Side-chain swaps in a nanobody against a DeoR-type protein

The target is a bacterial HTH DeoR-type domain-containing protein.

Target sequence: MKPSTHRMLTRIKSVYMYISEKGTVTTQELVDEFGTTPRTIQRDLNVLLYNDLVRSPSKGKWTTTNKKVRISS

Starting nanobody, numbered sequentially along the chain: EVQLVESGGGLVQPGGSLRLSCAASGFTFSRYTMGWFRQAPGQEREFVALIYHYRGLTDYSDSAKGRFTISRDNAKNTVYLQMNSLKPEDTGVYFCAAIRGYEGVDRPEYYDYWGQGTQVTVSS

In silico complex, binder last:
């Protein structure tokens, strides 16, 4: 796996774990926590959304779904 | 004033081990990704290992995988690099560095703070 792909997956995993920990977060909270751009965070969120791991209860807000996953480092 | 102070370098035979430490002050250590870079004479700084602020996730260069282990202790504001199975190719000055966030973490030009470096020499 390319180093850039591994780091992207690490960020996406971190985003998911953070949302799970906090309950509901904003896109801006994720940008601030992970020191990246809104575009990158929205791309990460779209990956999670596609996999049914998160949902948006209102504009700019994110929470985890009921789908159970195993998170590993 | 931000400070990163490396220690633990030295002369070691091939196959040997060293443990580097980097003591940090002057910033909120627990919010920063920490990295180790190295530089041989006439070469550019190259990425060795990093440890993210969030849940201590790690990544390594290909040359470091399986031989080196990065760790951090947020209570002591210290990051470590355990180096095993050392080779002459590992010789160089090892730098501790800090970056806020997840972008550019393997690129030295993106890091905010740098230590002065510690010399590691692997020679018979």
């Amino acid at each position: 796996m390319k180093p850039s792909t591994h780091r992207m997956l690490t960020r996406i995993k971190s985003v998911y774990m953070y949302i799970s920990e906090k309950g509901t977060v904003t896109t801006q909270e994720l940008v601030d926590e992970f020191g990246t751009t809104p575009r990158t965070i929205q791309r990460d969120l779209n990956v999670l959304l596609y996999n049914d791991l998160v949902r948006s209860p209102s504009k700019g807000k994110w929470t985890t779904t009921n789908k159970k996953v195993r998170i590993s480092s | 004033e931000v400070q990163l102070v490396e220690s633990g370098g030295g002369l070691v035979q091939p196959g040997g081990s060293l443990r580097l430490s980097c003591a940090a002050s002057g910033f909120t250590f627990s919010r920063y990704t920490m990295g180790w870079f190295r530089q041989a004479p006439g070469q550019e700084r190259e990425f060795v290992a990093l440890i993210y602020h969030y849940r201590g996730l790690t990544d390594y260069s290909d040359s470091a995988k399986g031989r080196f282990t990065i760790s951090r202790d947020n209570a002591k504001n210290t990051v470590y690099l355990q180096m095993n199975s050392l080779k002459p190719e590992d010789t160089g000055v090892y730098f501790c560095a800090a970056i806020r966030g997840y972008e550019g973490v393997d690129r030295p030009e993106y890091y905010d703070y740098w230590g002065q470096g510690t010399q590691v020499t692997v020679s018979s």

All structures and changes in binding described here are computational predictions, not measurements.

The first mutant is Leu57Pro, in the nanobody's CDR2, where leucine rests against the target's helical Thr10. Predicted binding is reduced, and the starting sequence remains the working design. Proline lies against target Lys13 and Ser14 instead, and the binder's Tyr54 loses its hydrogen bonds to the backbone of target Met17 and Tyr18. Proline restricts the backbone, so it probably reshapes the loop and displaces its neighbors.

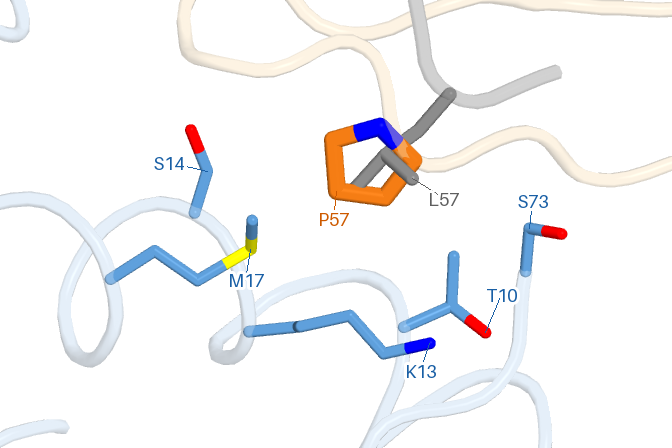
Leu57Pro near target Thr10, Lys13 and Ser14, with the old side chain gray, the new one orange and target residues blue. These views use one predicted model apiece and draw its polar contacts as dashes; the discussion ignores those that don't recur across predictions.

Arg55Leu replaces a CDR2 arginine that leans on Met17 in a target helix. This mutant is a better predicted binder and becomes the working design. Leucine keeps the Met17 contact, while the binder's Asp59 settles against target Arg7 and its Tyr102 loses a hydrogen bond to target Ser14. Methionine offers a nonpolar surface, which leucine can probably cover without the cost of drawing a charged group away from water.

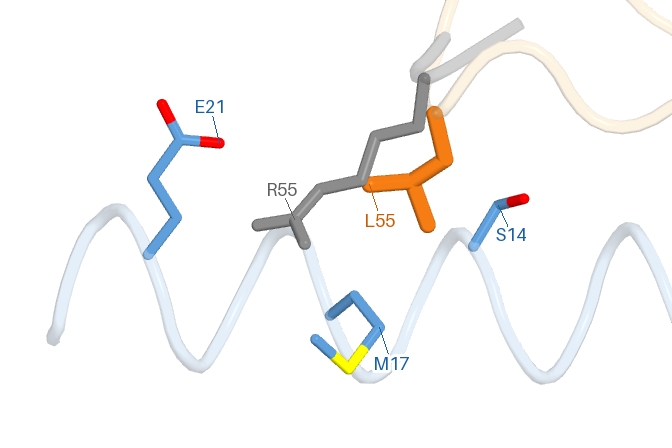
Arg55Leu beside target Ser14, Met17 and Glu21.

Leu57Pro is now made with Leu55 present, where the binder's Leu57 touches target Thr10 and Lys13. The mutant is predicted to bind much more weakly. Proline moves to target Ser14 and Met17, and the binder's Tyr54 again loses its hydrogen bonds to the target backbone. New contacts elsewhere apparently cannot make up for a distorted CDR2.

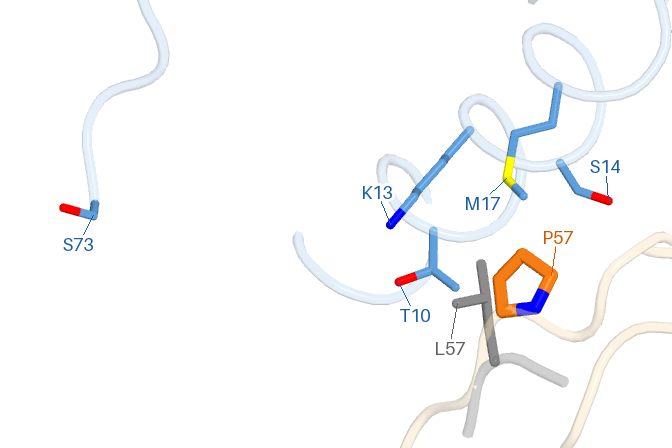
Leu57Pro with target Thr10, Lys13, Ser14 and Met17.

Gly101Tyr puts an aromatic ring in CDR3, at a glycine that only grazes target Phe34 and Gly35, where a helix gives way to a loop. Predicted binding is sharply reduced. Tyrosine lies against target Gly35 and Thr36, so added contact does not guarantee a better interface. Glycine may permit a backbone shape or a close approach that tyrosine hinders.

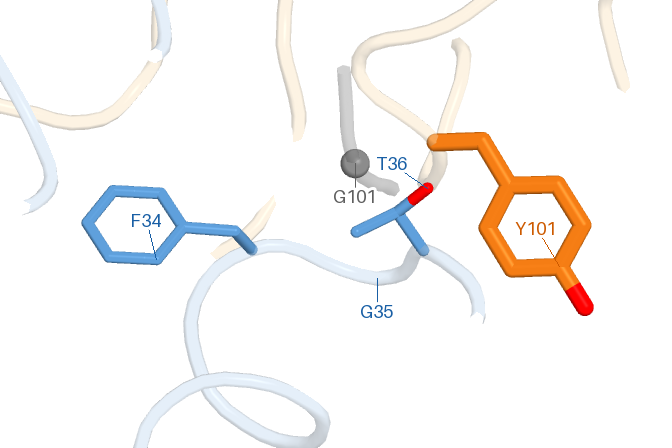
Gly101Tyr beside target Phe34, Gly35 and Thr36.

In CDR2, His53Asp changes a histidine that hydrogen-bonds to the target's helical Glu33. The result is a far poorer predicted binder. The model cannot place it reliably on the target, so its contacts are unknown. A plausible cause is that aspartate removes a hydrogen-bond donor and sets a negative charge beside another.

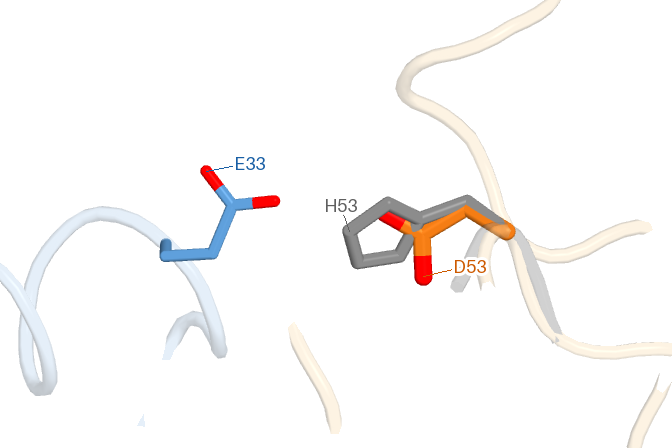
His53Asp, overlaid on the earlier design's pose, near target Glu33.

Asp59Leu alters a CDR2 aspartate that sits against target His6 and Arg7 and forms a salt bridge with the arginine. The mutant is predicted to bind more weakly. Leucine retains only the His6 contact, and the binder's Arg100 loses its hydrogen bond to the backbone of target Glu33. Nonpolar contact seems a poor substitute for charge pairing on this stretch of helix.

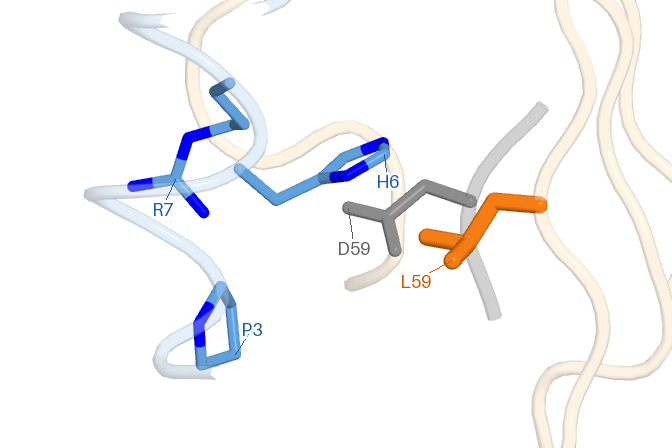
Asp59Leu with target Pro3, His6 and Arg7.

His53Asn exchanges the binder's histidine, with its hydrogen bond to target Glu33, for a neutral amide. Predicted binding is greatly reduced, and no dependable bound arrangement emerges. Asparagine is uncharged and can donate hydrogen bonds, so repulsion alone cannot explain the sensitivity of this position. Histidine's reach and ring shape probably matter too.

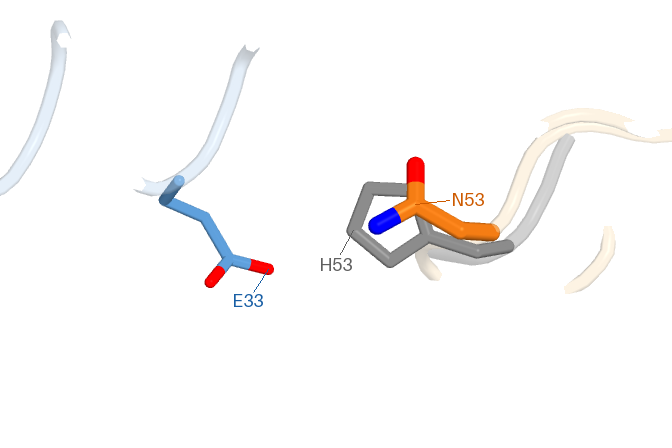
His53Asn beside target Glu33.

Gly101Gln places a flexible polar side chain at the CDR3 glycine that skims target Phe34 and Gly35. This is a much poorer predicted binder. Glutamine itself hardly engages those residues, while the binder's Tyr54 loses its contact with target Phe34 and its hydrogen bond to the backbone of target Tyr18. Making room for a side chain here may shift other parts of the interface.

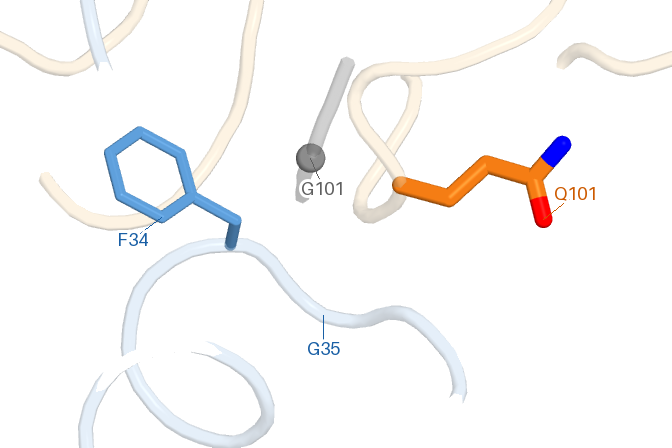
Gly101Gln near target Phe34 and Gly35.

Tyr102Trp enlarges a CDR3 ring that nestles against target Arg11, Ser14 and Phe34, at a residue that also shares a backbone-to-backbone hydrogen bond with Phe34. The swap reduces predicted binding. Tryptophan keeps all these contacts and adds target Thr10, so the contacts do not explain the loss. The larger ring may simply fit less comfortably.

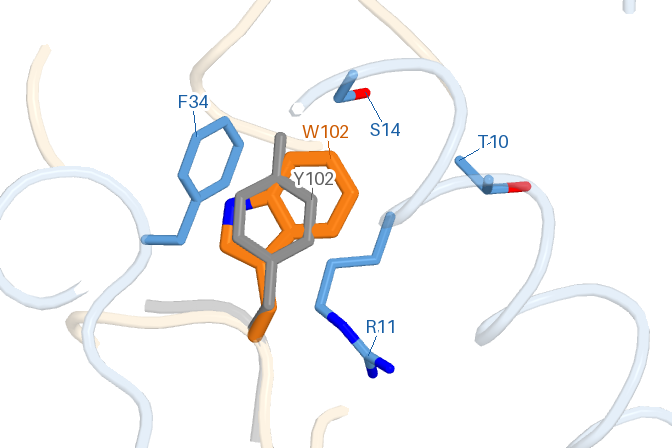
Tyr102Trp among target Thr10, Arg11, Ser14 and Phe34.

Tyr102Leu takes the same ring away from target Arg11, Ser14 and Phe34 and supplies a branched aliphatic group. The nanobody is predicted to bind far more weakly, and its placement becomes uncertain. Taken with the milder loss for tryptophan, this suggests that the site prefers a flat aromatic face of about tyrosine's size.

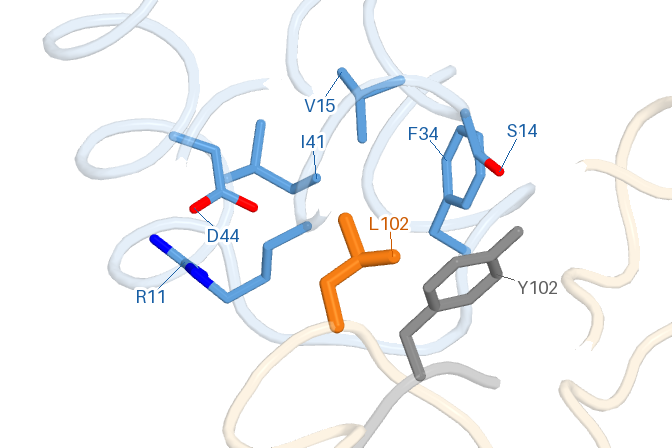
Tyr102Leu with nearby target residues, including Arg11, Ser14 and Phe34.

Asp59Thr puts a small, neutral polar residue in place of the CDR2 aspartate that touches target His6 and pairs with target Arg7. A poorer predicted binder results. Threonine merely brushes His6, and CDR3 loses hydrogen bonds to target Phe34 and Thr36. Leucine and threonine both give up the salt bridge, which points to negative charge as the useful feature here.

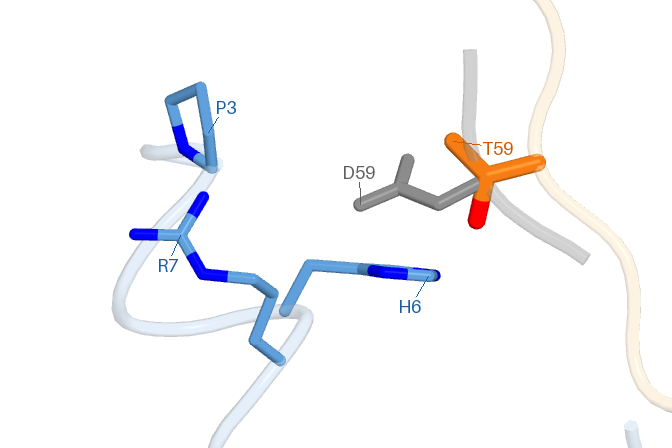
Asp59Thr near target Pro3, His6 and Arg7.

In CDR1, Arg31Pro replaces an arginine that forms a salt bridge with target Glu33. Predicted binding is reduced. Proline makes no lasting contact with the target, and the binder's Asp59 sits less snugly against target Arg7. The lost charge pair is a likely cause, although proline may also alter the loop.

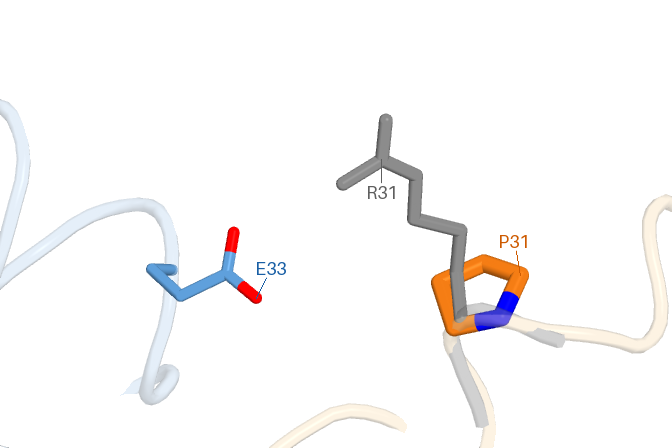
Arg31Pro with target Glu33.

His53Arg offers target Glu33 a positive charge in place of its hydrogen bond with the binder's histidine. The mutant is predicted to bind much more weakly, and the model settles on no trustworthy complex. Complementary charge is apparently not enough. Acidic, neutral and basic replacements all fare badly, suggesting a need for histidine's particular geometry.

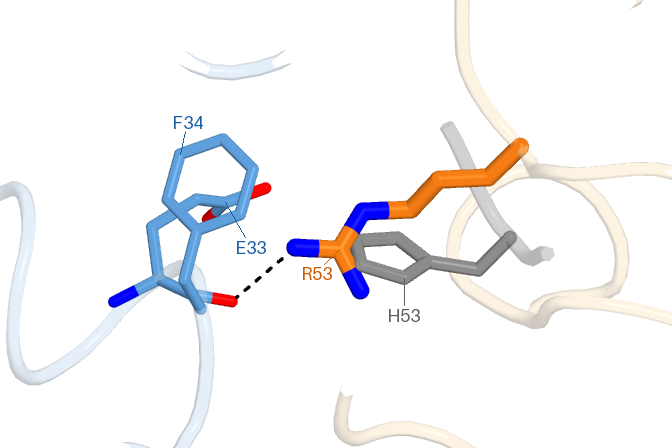
His53Arg beside target Glu33 and Phe34.

Arg107Leu changes a CDR3 arginine that has no persistent contact with the target. The mutant is a poorer predicted binder. Leucine does not engage the target either, but the binder's Glu103 loses its hydrogen bond to target Thr36. The arginine may help hold CDR3 in shape and so contribute indirectly.

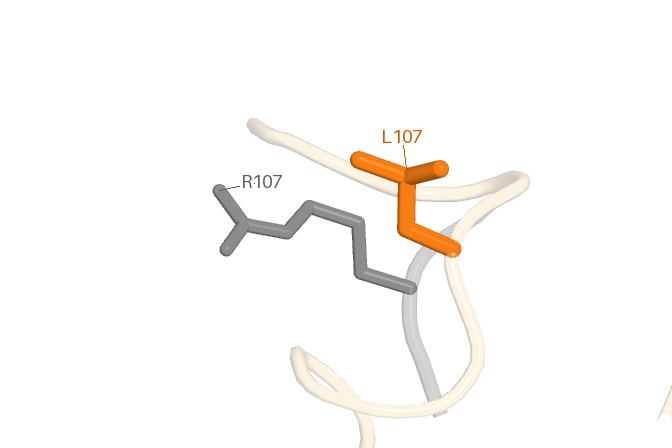
Arg107Leu, with no target residue close enough to be drawn.

Gly101Trp brings the largest side chain to the binder's glycine, which lightly touches target Phe34 and Gly35. Predicted binding is greatly reduced. Tryptophan spreads over the target loop at Gly35, Thr36 and Thr37. Since tyrosine, glutamine and tryptophan all do badly, the likely advantage of glycine is its small size or backbone freedom.

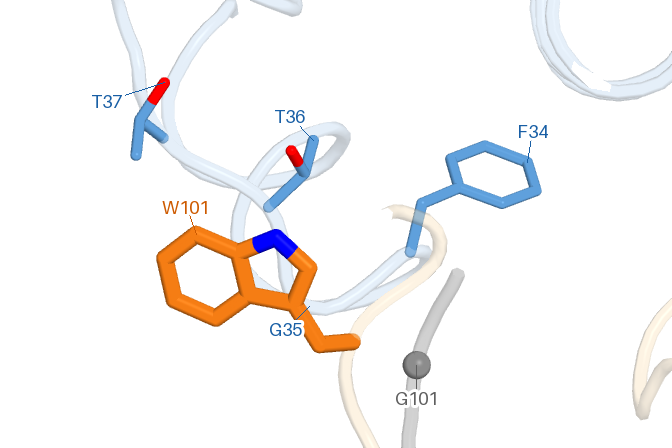
Gly101Trp alongside target Phe34, Gly35, Thr36 and Thr37.

Glu103Asp shortens a CDR3 acid that rests against Thr36 in the target loop and hydrogen-bonds to it. This mutant is predicted to bind more tightly, and Asp103 joins Leu55 in the working design. Aspartate keeps both interactions, while the binder's Tyr102 loses contact with target Ser14. The contacts do not account for the gain, though a shorter side chain may sacrifice less freedom in forming the same bond.

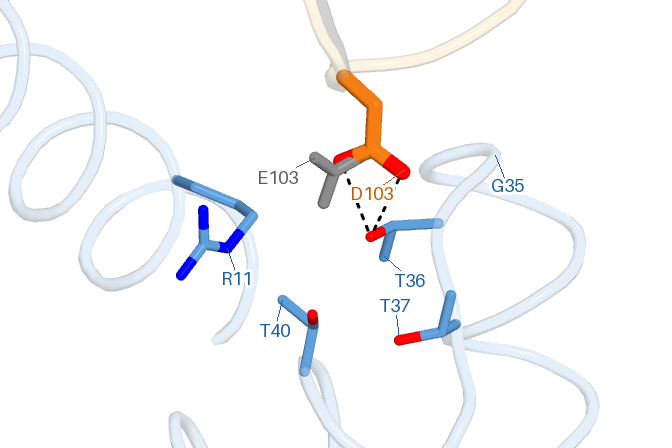
Glu103Asp near target Arg11, Gly35, Thr36 and Thr37.

Leu57Pro is made in this updated design, where the CDR2 leucine lies against target Thr10. It gives a far poorer predicted binder, this time without a reliable position on the target. The penalty has appeared in each background, consistent with proline disturbing the CDR2 backbone.

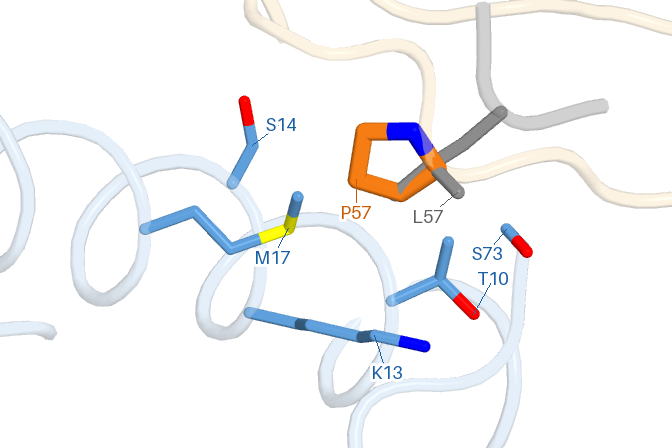
Leu57Pro beside target Thr10, Lys13, Ser14 and Met17.

Tyr54Ala trims a CDR2 tyrosine to a methyl group. The tyrosine fits among target Ser14, Met17, Tyr18 and Phe34, and hydrogen-bonds to target Glu21 and the backbone of Met17 and Tyr18. Predicted binding is sharply reduced, and the bound arrangement is left unclear. Alanine presumably leaves the site unfilled and its polar groups without a partner.

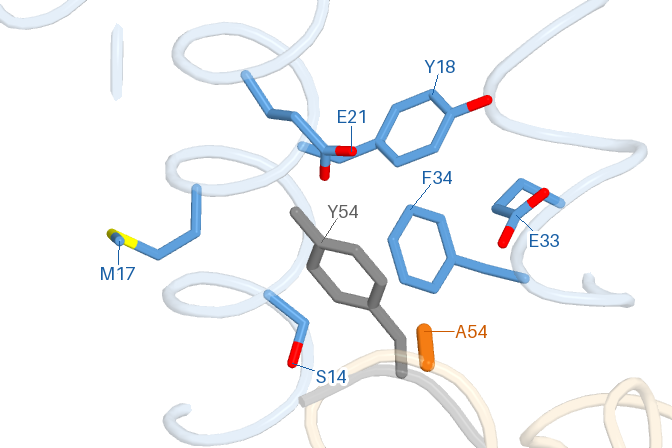
Tyr54Ala, overlaid on the earlier design's pose, among target Ser14, Met17, Tyr18, Glu21 and Phe34.

Tyr54Leu substitutes a sizable nonpolar group for the same tyrosine, which is seated by target Met17, Tyr18 and Phe34 and bonded to target Glu21. The mutant is predicted to bind far more weakly, and cannot be positioned with confidence. Hydrophobic bulk alone seems insufficient, since leucine, like alanine, lacks both the ring and the hydroxyl. These swaps do not separate the roles of those two features.

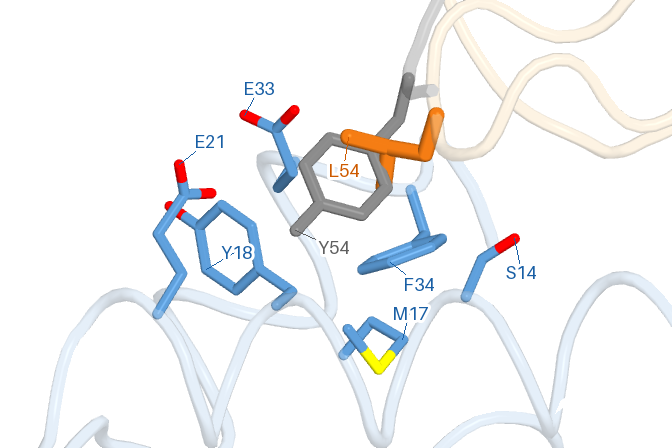
Tyr54Leu among target Ser14, Met17, Tyr18, Glu21 and Phe34.

The best design overall carries Arg55Leu and Glu103Asp. It is a much better predicted binder than the starting nanobody, and its interface is modeled with moderate confidence.

Final sequence: EVQLVESGGGLVQPGGSLRLSCAASGFTFSRYTMGWFRQAPGQEREFVALIYHYLGLTDYSDSAKGRFTISRDNAKNTVYLQMNSLKPEDTGVYFCAAIRGYDGVDRPEYYDYWGQGTQVTVSS

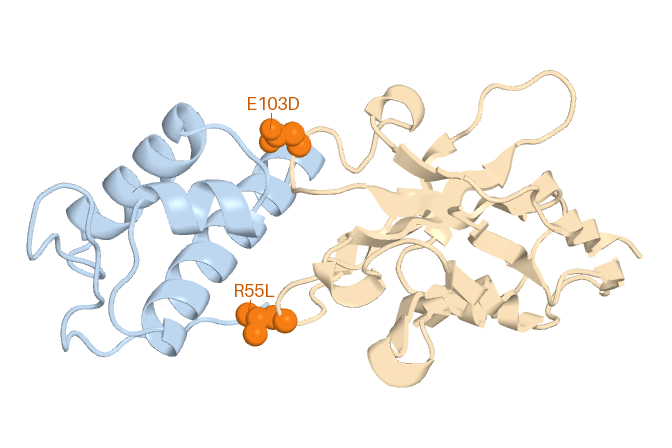
The whole final complex, with the target pale blue, the binder pale orange and the side chains changed by Arg55Leu and Glu103Asp as orange spheres.

For this target, the predictions favor a binder built around two tyrosines. Tyr54 sits among target Ser14, Met17, Tyr18 and Phe34 and bonds to Glu21, while Tyr102 lies against target Arg11 and Phe34. Around them, the preferred binder residues are histidine at 53 for target Glu33, leucine at 55 and 57 for target Met17 and Thr10, a negative charge at 59 for target Arg7, and the shorter acid, aspartate, at 103 for target Thr36. The binder's Tyr52, Arg100 and Asp106 also make modeled contacts, but no swap tests them.

The predictions disfavor proline at binder positions 57 and 31, loss of the charge at 59, nonaromatic replacements for Tyr54 or Tyr102, and a larger ring at 102. They favor keeping Arg107 despite its lack of steady target contact, and leaving position 101 as glycine, even though a bulkier residue can touch more of the target.